The target is a DUF2937 family protein from Rhodobacterales, possibly a single domain of it: MLIRSLAMAMGLTGAVSFAQYPEYAQQYVQRLGGAVDELAGIAILFDGAASAAGVTRAEALAELQGSAFLDQHGRDMAQTLARYDALKADLAVLQGGTARRLALLPTRMDTDIAARTWAAFQPAVPVTPTGLGFAGGGFVAGWGLFSLLTLPFRRRRHA

The starting design is a 63-residue minibinder: NKEILKFLIEIDKIYQKAIEEFEEYMEENEGNDDEYVRLTERFLLSVLKFGKDMIEKMIKQLQ

Backbone model:
């Protein structure tokens, strides 16, 4: 009774969770694109100023020093430009198609954007073929994970 | 849909029963448990509660 009930609930959790993944991934990429667009404005202005001064980005960043304010501003700008470059690269990978997006998102996910996407995300009942396919896979995965994780102490009780 | 909502409510009952029975099992088996068993039990309970929370949110959206 307890074992089957837990397996069913684990399977259902897998089904519901996996069924949400395609929609979450789409919303994540939309937010990522927005973040890249915001940072692009900053990067274009900074790189444009560096170009007008005849220096590289790295050289321009190295010039941001000489006071407590300039030192901090230089570190903040370097962080911002590095974040822009990283997110832009991730966006390029994740826009390469639905299958590519779904497969690679777990390895390319930015924690801040993922948290913001999750905070705005409302789980929905799956009605698309893709969503139902993920639901089916999720059920099998949830049930299987439960069985594997509990195998040692179920055997111990009957041994 | 009223039919979908009815289905989700039945799923929520499954979760409620499973969580209650598992918490009772965990209380009855406190003690010198293997660290693996203890961690696995906490993980499973967290997943069950996560699943129930998702179902409750779906129900709320349909009401």
């Amino acid at each position: 009774m307890l074992i089957r009930s837990l397996a069913m609930a684990m399977g259902l959790t897998g089904a519901v969770s996996f069924a949400q993944y395609p929609e979450y991934a789409q919303q994540y990429v939309q937010r990522l694109g927005g973040a890249v667009d915001e940072l692009a404005g900053i990067a274009i202005l900074f790189d444009g100023a560096a170009s007008a001064a005849g220096v590289t980005r790295a050289e321009a960043l190295a010039e941001l020093q000489g006071s407590a304010f300039l030192d901090q501003h230089g570190r903040d700008m370097a962080q911002t430009l590095a974040r822009y470059d990283a997110l832009k690269a991730d966006l390029a990978v994740l826009q390469g198609g639905t299958a590519r997006r779904l497969a690679l998102l777990p390895t390319r996910m930015d924690t801040d954007i993922a948290a913001r996407t999750w905070a705005a995300f409302q789980p929905a009942v799956p009605v698309t073929p893709t969503g139902l396919g993920f639901a089916g896979g999720g059920f099998v995965a949830g049930w299987g994970l439960f069985s594997l994780l509990t195998l040692p102490f179920r055997r111990r009780r009957h041994a | 849909n009223k039919e979908i909502l009815k289905f989700l409510i039945e799923i929520d009952k499954i979760y409620q029963k499973a969580i209650e029975e598992f918490e009772e099992y965990m209380e009855e088996n406190e003690g010198n448990d293997d660290e693996y068993v203890r961690l696995t039990e906490r993980f499973l309970l967290s997943v069950l509660k996560f699943g129930k929370d998702m179902i409750e949110k779906m129900i709320k959206q349909l009401q």

The site is largely hydrophobic. It spans the target's N-terminal helix (Ser5 to Gln20), a loop around Pro123 and Val125, and a C-terminal helix bearing Leu149, Phe153, Arg156 and Arg157. The binder meets it with two helices. All structures and outcomes here are computed, and none has been tested experimentally. Each step mutates the baseline, the best binder so far.

Step 1 combines Ile11Leu, Ala18Lys and Glu41Lys. Ile11 packs on target Leu12, Ala18 grazes target Ser5, Leu6 and Ala9, and Glu41 brushes target Phe153. In our computational screen, the trio is predicted to weaken binding severely. No reliable pose emerges, and the baseline stays. Lysine may be too long and charged for position 18, but the mutations cannot be separated.

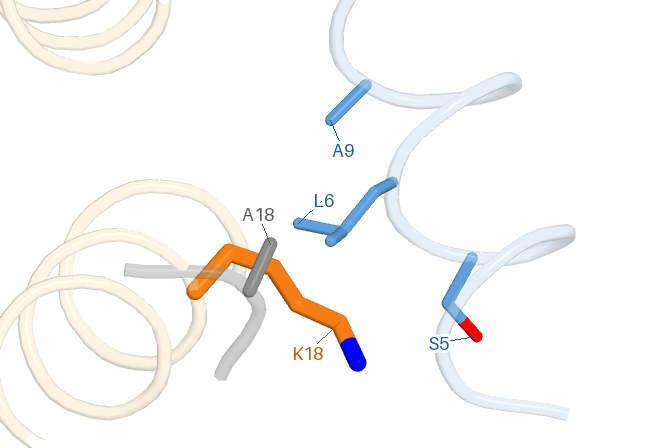
Ala18Lys beside target Ser5, Leu6 and Ala9, with the old side chain gray, the new one orange and target residues blue. In every panel, a dashed line is a polar contact in that particular model; only those that persist from model to model count as bonds in the text.

Step 2 models Phe22Leu, in the first helix, where the ring rests on target Leu6. It appears to enhance predicted binding and becomes the baseline. Leucine keeps the Leu6 contact, while binder Met54 loses target Pro123. A smaller aliphatic group may fit more comfortably, though the contacts do not explain the gain.

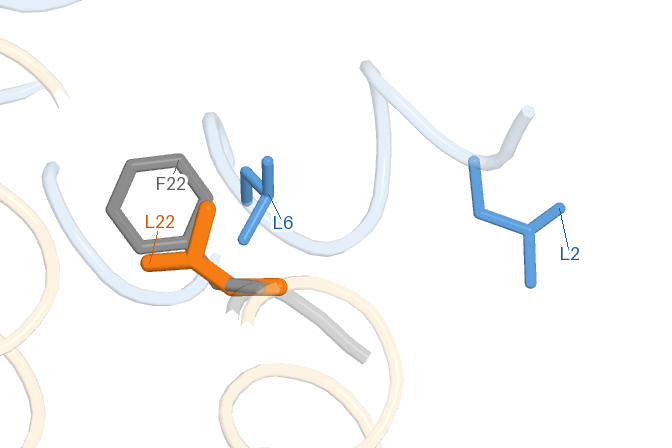
Phe22Leu with target Leu2 and Leu6.

Step 3 makes Val37Glu, Leu44His and Gly51Ile along the second helix. Val37 packs on target Phe153, Leu44 lies against target Met10 and Phe146, and Gly51 just reaches target Thr13. If these mutations were made, binding would probably be badly compromised, so they are dropped. The complex has no dependable pose. Polar groups on hydrophobic patches could be responsible, as could new bulk at position 51.

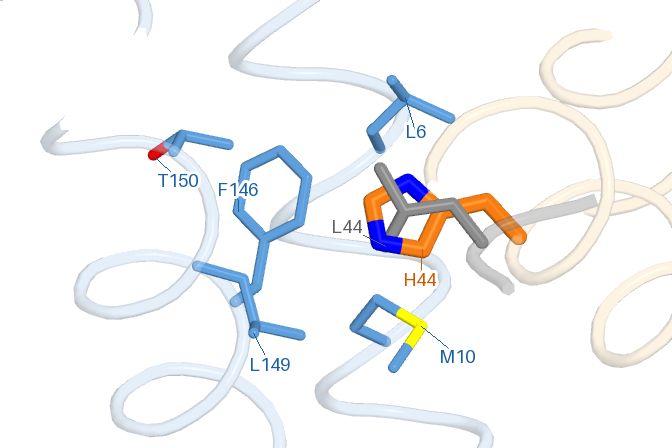
Leu44His among target Leu6, Met10, Phe146, Leu149 and Thr150.

Step 4 is Asp34Gln, in the binder's loop. Asp34 forms a salt bridge with target Arg156 in the starting design but has no steady partner in the baseline. Predicted binding after the mutation is worse than the baseline's, and aspartate stays. Glutamine finds no partner either, and binder Met58 loses target Ala124. A negative charge near the arginine may help even without a persistent bridge.

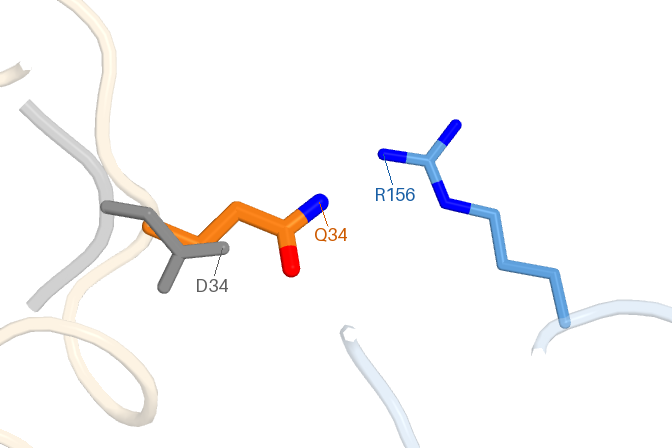
Asp34Gln with target Arg156.

Step 5 tests Met54Gln, where methionine packs on target Val16 and Ser17. Given this mutation, predicted binding drops, and it is discarded. Glutamine only skims target Val16 and Pro123, and binder Met58 loses target Val16 and Ala124. The amide probably makes a poor substitute for a similarly sized hydrophobic chain, loosening the neighboring packing too.

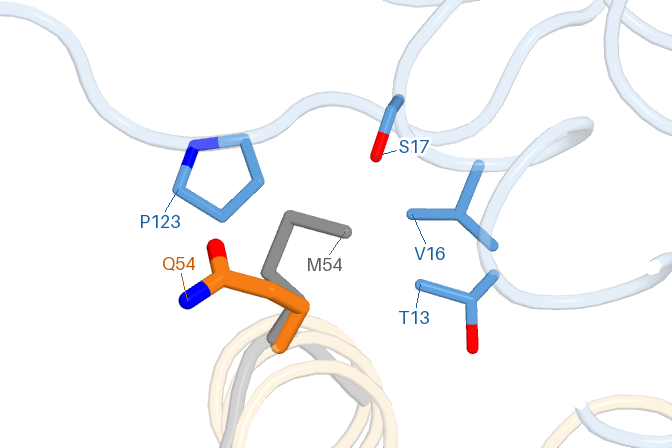
Met54Gln with target Thr13, Val16, Ser17 and Pro123.

Step 6 is Gln61Glu, near the binder's C-terminus, where glutamine hydrogen-bonds to the backbone of target Pro123. The screen predicts much weaker binding, and the baseline stands. Glutamate merely brushes target Gln122, and added packing of binder Tyr15 on target Thr13 and binder Met54 on target Pro123 does not compensate. Proline's backbone can only accept a hydrogen bond, so losing the amide donor is the likely cause.

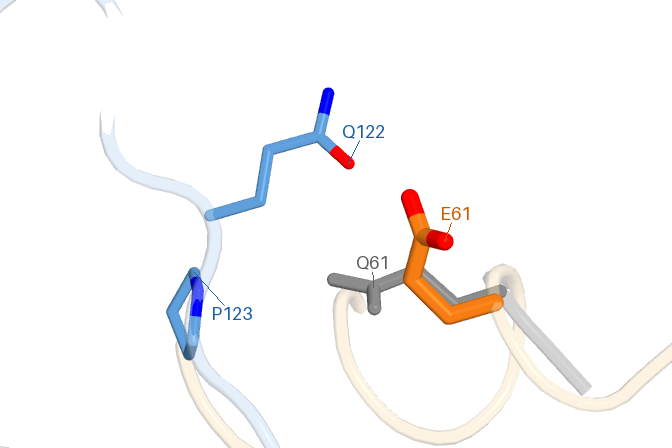
Gln61Glu with target Gln122 and Pro123.

Step 7 pairs Tyr36Phe with Phe43Val. Tyr36 hydrogen-bonds to the backbone of target Leu149 and packs on target Pro152 and Phe153, while Phe43 covers target Leu145 and Leu149. In the model, the pair appears to impair binding greatly and is not kept. No convincing pose forms. Losing the hydroxyl, the larger hydrophobic cover at 43, or both could loosen the hold on the target's C-terminal helix.

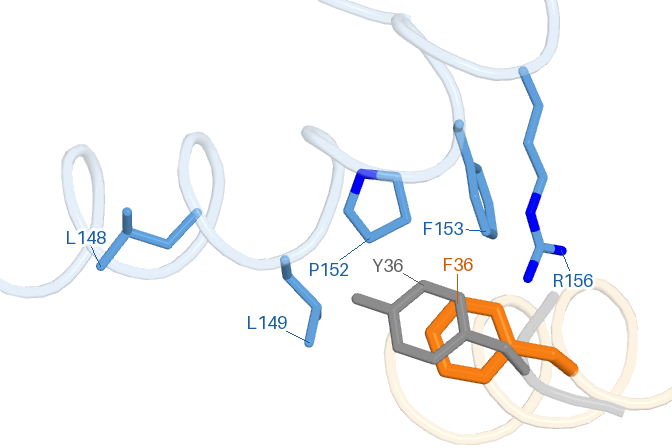
Tyr36Phe with target Leu148, Leu149, Pro152, Phe153 and Arg156.

Step 8 makes Ala18Glu alone, at the alanine lying lightly against target Ser5, Leu6 and Ala9. With this mutation, binding would probably be heavily compromised, and alanine is retained. The pose is again unresolved. Together with the lysine in step 1, this suggests that the gap between the helices has little room for a long side chain of either charge.

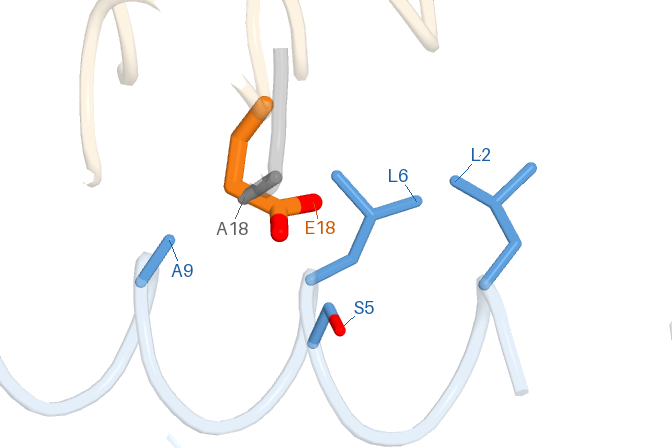
Ala18Glu with target Leu2, Ser5, Leu6 and Ala9.

Step 9 brings Tyr15His, Asp34Trp and Met54Tyr. Tyr15 packs on target Ala9 and Leu12 and hydrogen-bonds to target Thr13 and the backbone of both Ala9 and Thr13. Asp34 has no steady contact, and Met54 sits on target Val16 and Ser17. Predicted binding afterward is far worse than the baseline's, so the set is dropped. Without a reliable pose, the cause could lie with any of the new rings.

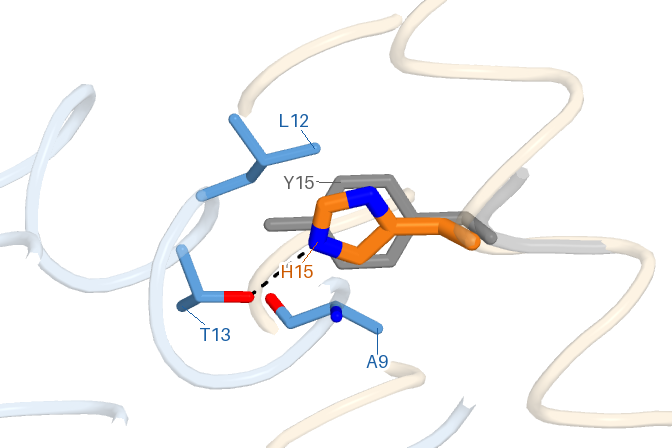
Tyr15His with target Ala9, Leu12 and Thr13.

Step 10 couples Tyr15His with Tyr25Ala. Tyr15 has the contacts just described, and Tyr25 has no steady partner. Given these mutations, predicted binding rises, and both enter the baseline. His15 keeps the packing and the hydrogen bonds to target Thr13's side chain and Ala9's backbone, while Ala25 grazes target Leu2. Binder Ile14, Leu48 and Met54 gain packing on target Ala9, Met10 and Pro123, respectively. Smaller side chains may let the helices settle closer, though neither mutation can be credited alone. Histidine's acceptance here points to Asp34Trp or Met54Tyr as the trouble in step 9.

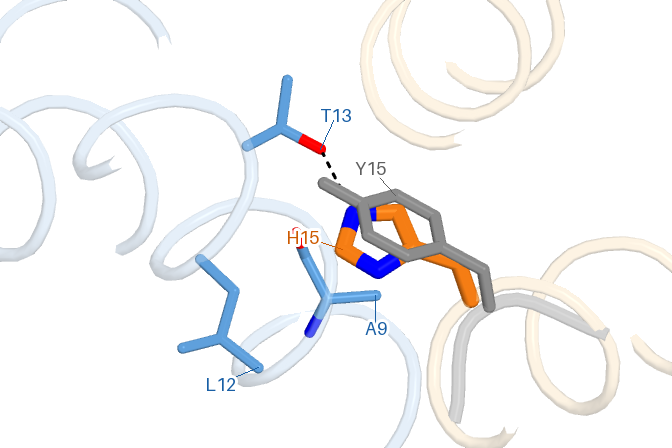
Tyr15His shown against target Ala9, Leu12 and Thr13.

Step 11 makes Leu22Phe, Thr40Trp and Leu62Val. Leu22 packs on target Leu6, Thr40 sits against target Leu149 and Phe153, and Leu62 brushes target Val125. The screen predicts far weaker binding, and none is adopted. No trustworthy pose results. Phe22 was compatible with a pose in the starting design, so crowding by tryptophan at 40 is a more plausible, though unproven, cause.

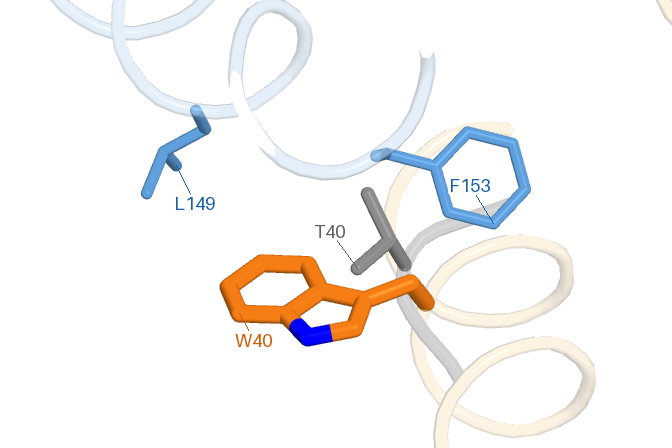
Thr40Trp with target Leu149 and Phe153.

Step 12 combines Ala25Asp, Ile55Val and Gln61Asn. Ala25 grazes target Leu2, Ile55 packs on target Val16, and Gln61 bonds to target Pro123's backbone. As modeled, the combination appears to enhance binding and becomes the baseline. Asp25 packs on target Met1 and forms a salt bridge with target Arg157, while Val55 and Asn61 preserve their predecessors' contacts. Binder Val37 and Glu41 gain packing on target Arg156 and Phe153, respectively, and binder His15 loses its packing on target Ala9. The new charge pair is an attractive explanation, but it is not isolated.

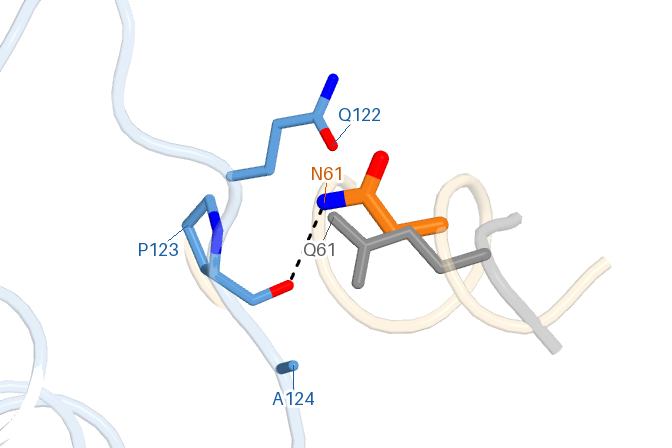
Gln61Asn with target Gln122, Pro123 and Ala124.

Step 13 tests Ile14Leu, Val37Gly and Asn61Met. Ile14 packs on target Ala9 and Leu12, Val37 packs on target Phe153 and Arg156, and Asn61 bonds to target Pro123's backbone. If these were made, binding would probably be severely compromised, so the baseline holds. All the new residues touch the target only lightly. Binder Leu62 gains target Val125, but binder Leu8, Asp34 and Met58 lose packing on target Val125, Arg156 and Pro123, respectively. Methionine, like glutamate, has no side-chain donor for Pro123, and glycine may also destabilize the helix.

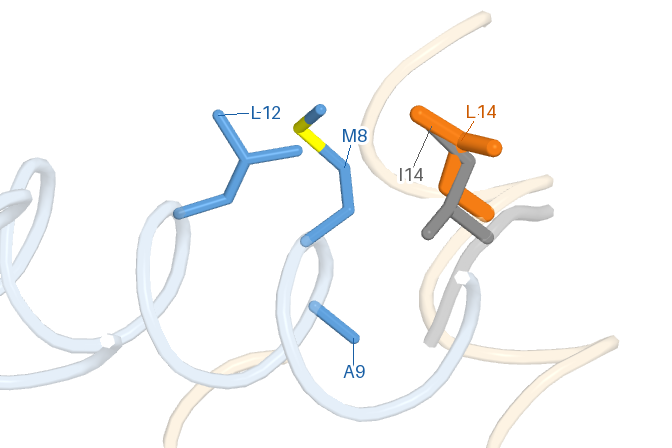
Ile14Leu with target Met8, Ala9 and Leu12.

Step 14 pairs Glu41Asp with Leu44Ile. Glu41 packs on target Phe153, and Leu44 on target Met10 and Phe146. Predicted binding after these mutations is on par with the baseline, which is retained. Ile44 keeps both partners, whereas Asp41 only skims Phe153. Binder Asp25 gains target Leu2, but binder Asp34 loses its salt bridge and packing with target Arg156, and binder Val37 also loses that arginine. Preserving the hydrophobic contact at 44 seems to matter more than these peripheral ones.

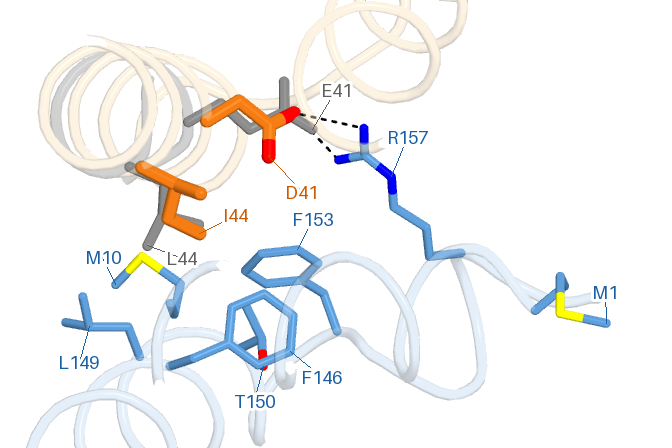
Leu44Ile and Glu41Asp with target residues including Met10, Phe146 and Phe153.

Step 15 makes Glu21Asp, Phe43Gln and Leu48Thr. Glu21 packs on target Leu2, Phe43 on target Leu145 and Leu149, and Leu48 on target Ala9 and Met10. Given this set, predicted binding drops, and it is discarded. Asp21 hydrogen-bonds to target Ser5, but Gln43 has no steady contact and Thr48 makes only glancing ones. Among other shifts, binder Ile14 trades target Ala9 for Met8, and binder Phe50 loses target Trp118. The hydrogen bond probably cannot repay the lost hydrophobic packing.

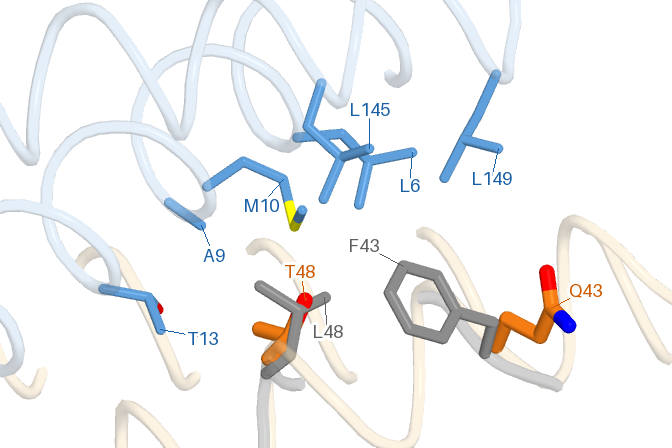
Leu48Thr and Phe43Gln with target residues including Ala9, Met10, Leu145 and Leu149.

Step 16 combines Tyr36Phe, Val37Ala and Met58Ile. Tyr36 bonds to target Leu149's backbone and packs on target Pro152, Phe153 and Arg156. Val37 touches the latter two, and Met58 spans target Val16, Pro123, Ala124 and Val125. The screen predicts essentially unchanged binding, and the baseline stays. Phe36 and Ala37 keep only Phe153, while Ile58 keeps Pro123 and Ala124. Binder Asp25 loses its salt bridge, and binder Leu8 and Asp34 lose some packing. Hydrophobic replacements seem adequate despite these losses, which makes Phe43Val the likelier problem in step 7 and tempers the salt-bridge explanation for step 12.

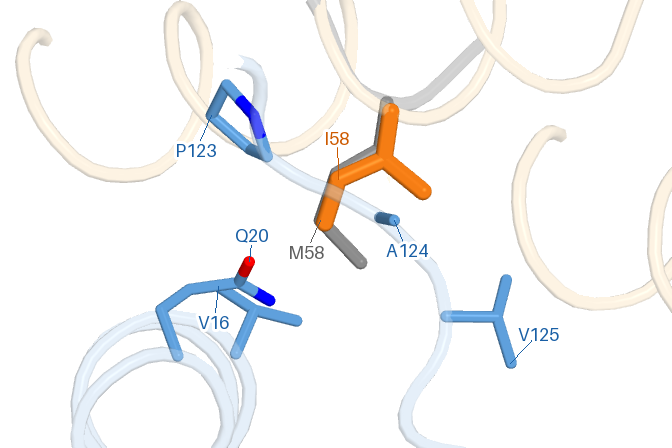
Met58Ile with target Val16, Gln20, Pro123, Ala124 and Val125.

Step 17 models Met58Arg, at the methionine bridging target Val16 and the Pro123 to Val125 loop. It appears to impair predicted binding greatly and is not adopted. No credible pose remains. Since isoleucine is tolerated in step 16, the likely difficulty is placing a bulky charged group in a hydrophobic niche.

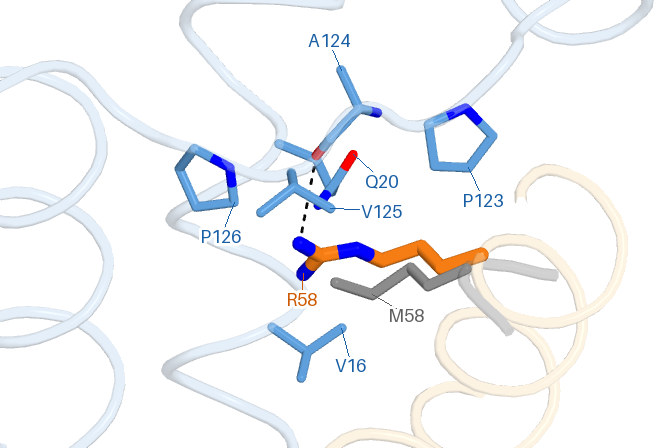
Met58Arg with target Val16, Gln20 and Pro123 through Pro126.

The best design overall comes from step 12 and carries Tyr15His, Phe22Leu, Tyr25Asp, Ile55Val and Gln61Asn. Its modeled interface is confident, and its predicted binding is far better than the starting design's.

Its sequence is: NKEILKFLIEIDKIHQKAIEELEEDMEENEGNDDEYVRLTERFLLSVLKFGKDMVEKMIKNLQ

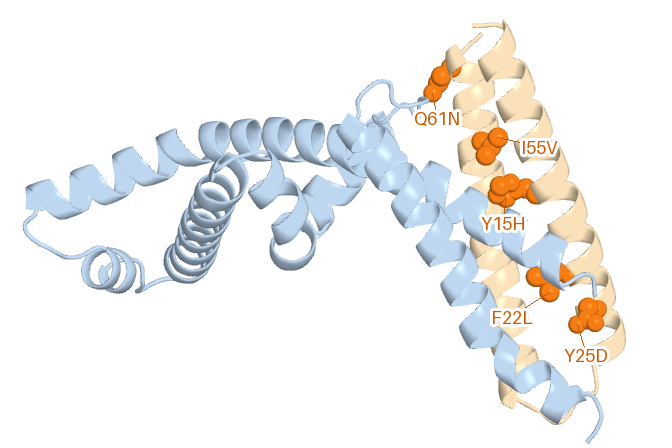
The whole final complex, with the target pale blue, the binder pale orange and side chains that differ from the start as orange spheres.

The predictions favor a continuous hydrophobic face on the binder's second helix. That means phenylalanine at 43 against target Leu145 and Leu149, leucine or isoleucine at 44 against target Met10 and Phe146, and leucine at 48 against target Ala9 and Met10. Toward target Val16 and the Pro123 loop, they favor methionine at 54 and methionine or isoleucine at 58. Binder position 36 accepts tyrosine or phenylalanine beside target Phe153.

The favored polar groups are specific: an amide at binder position 61 for target Pro123's backbone, and a hydrogen-bonding ring at 15, histidine in the best design, for target Thr13. Aspartates at 25 and 34 suit target Arg157 and Arg156, although each salt bridge can be lost without a clear penalty. Against target Leu6, the predictions prefer alanine at binder position 18 and leucine at 22.

The clearest things to avoid are glutamate at 18 or 61, arginine at 58, and glutamine at 34 or 54, each predicted to hurt on its own. Added bulk at 40, 51 or 54 and polar residues at 43, 44 or 48 also look unfavorable, but that evidence comes only from combined mutations.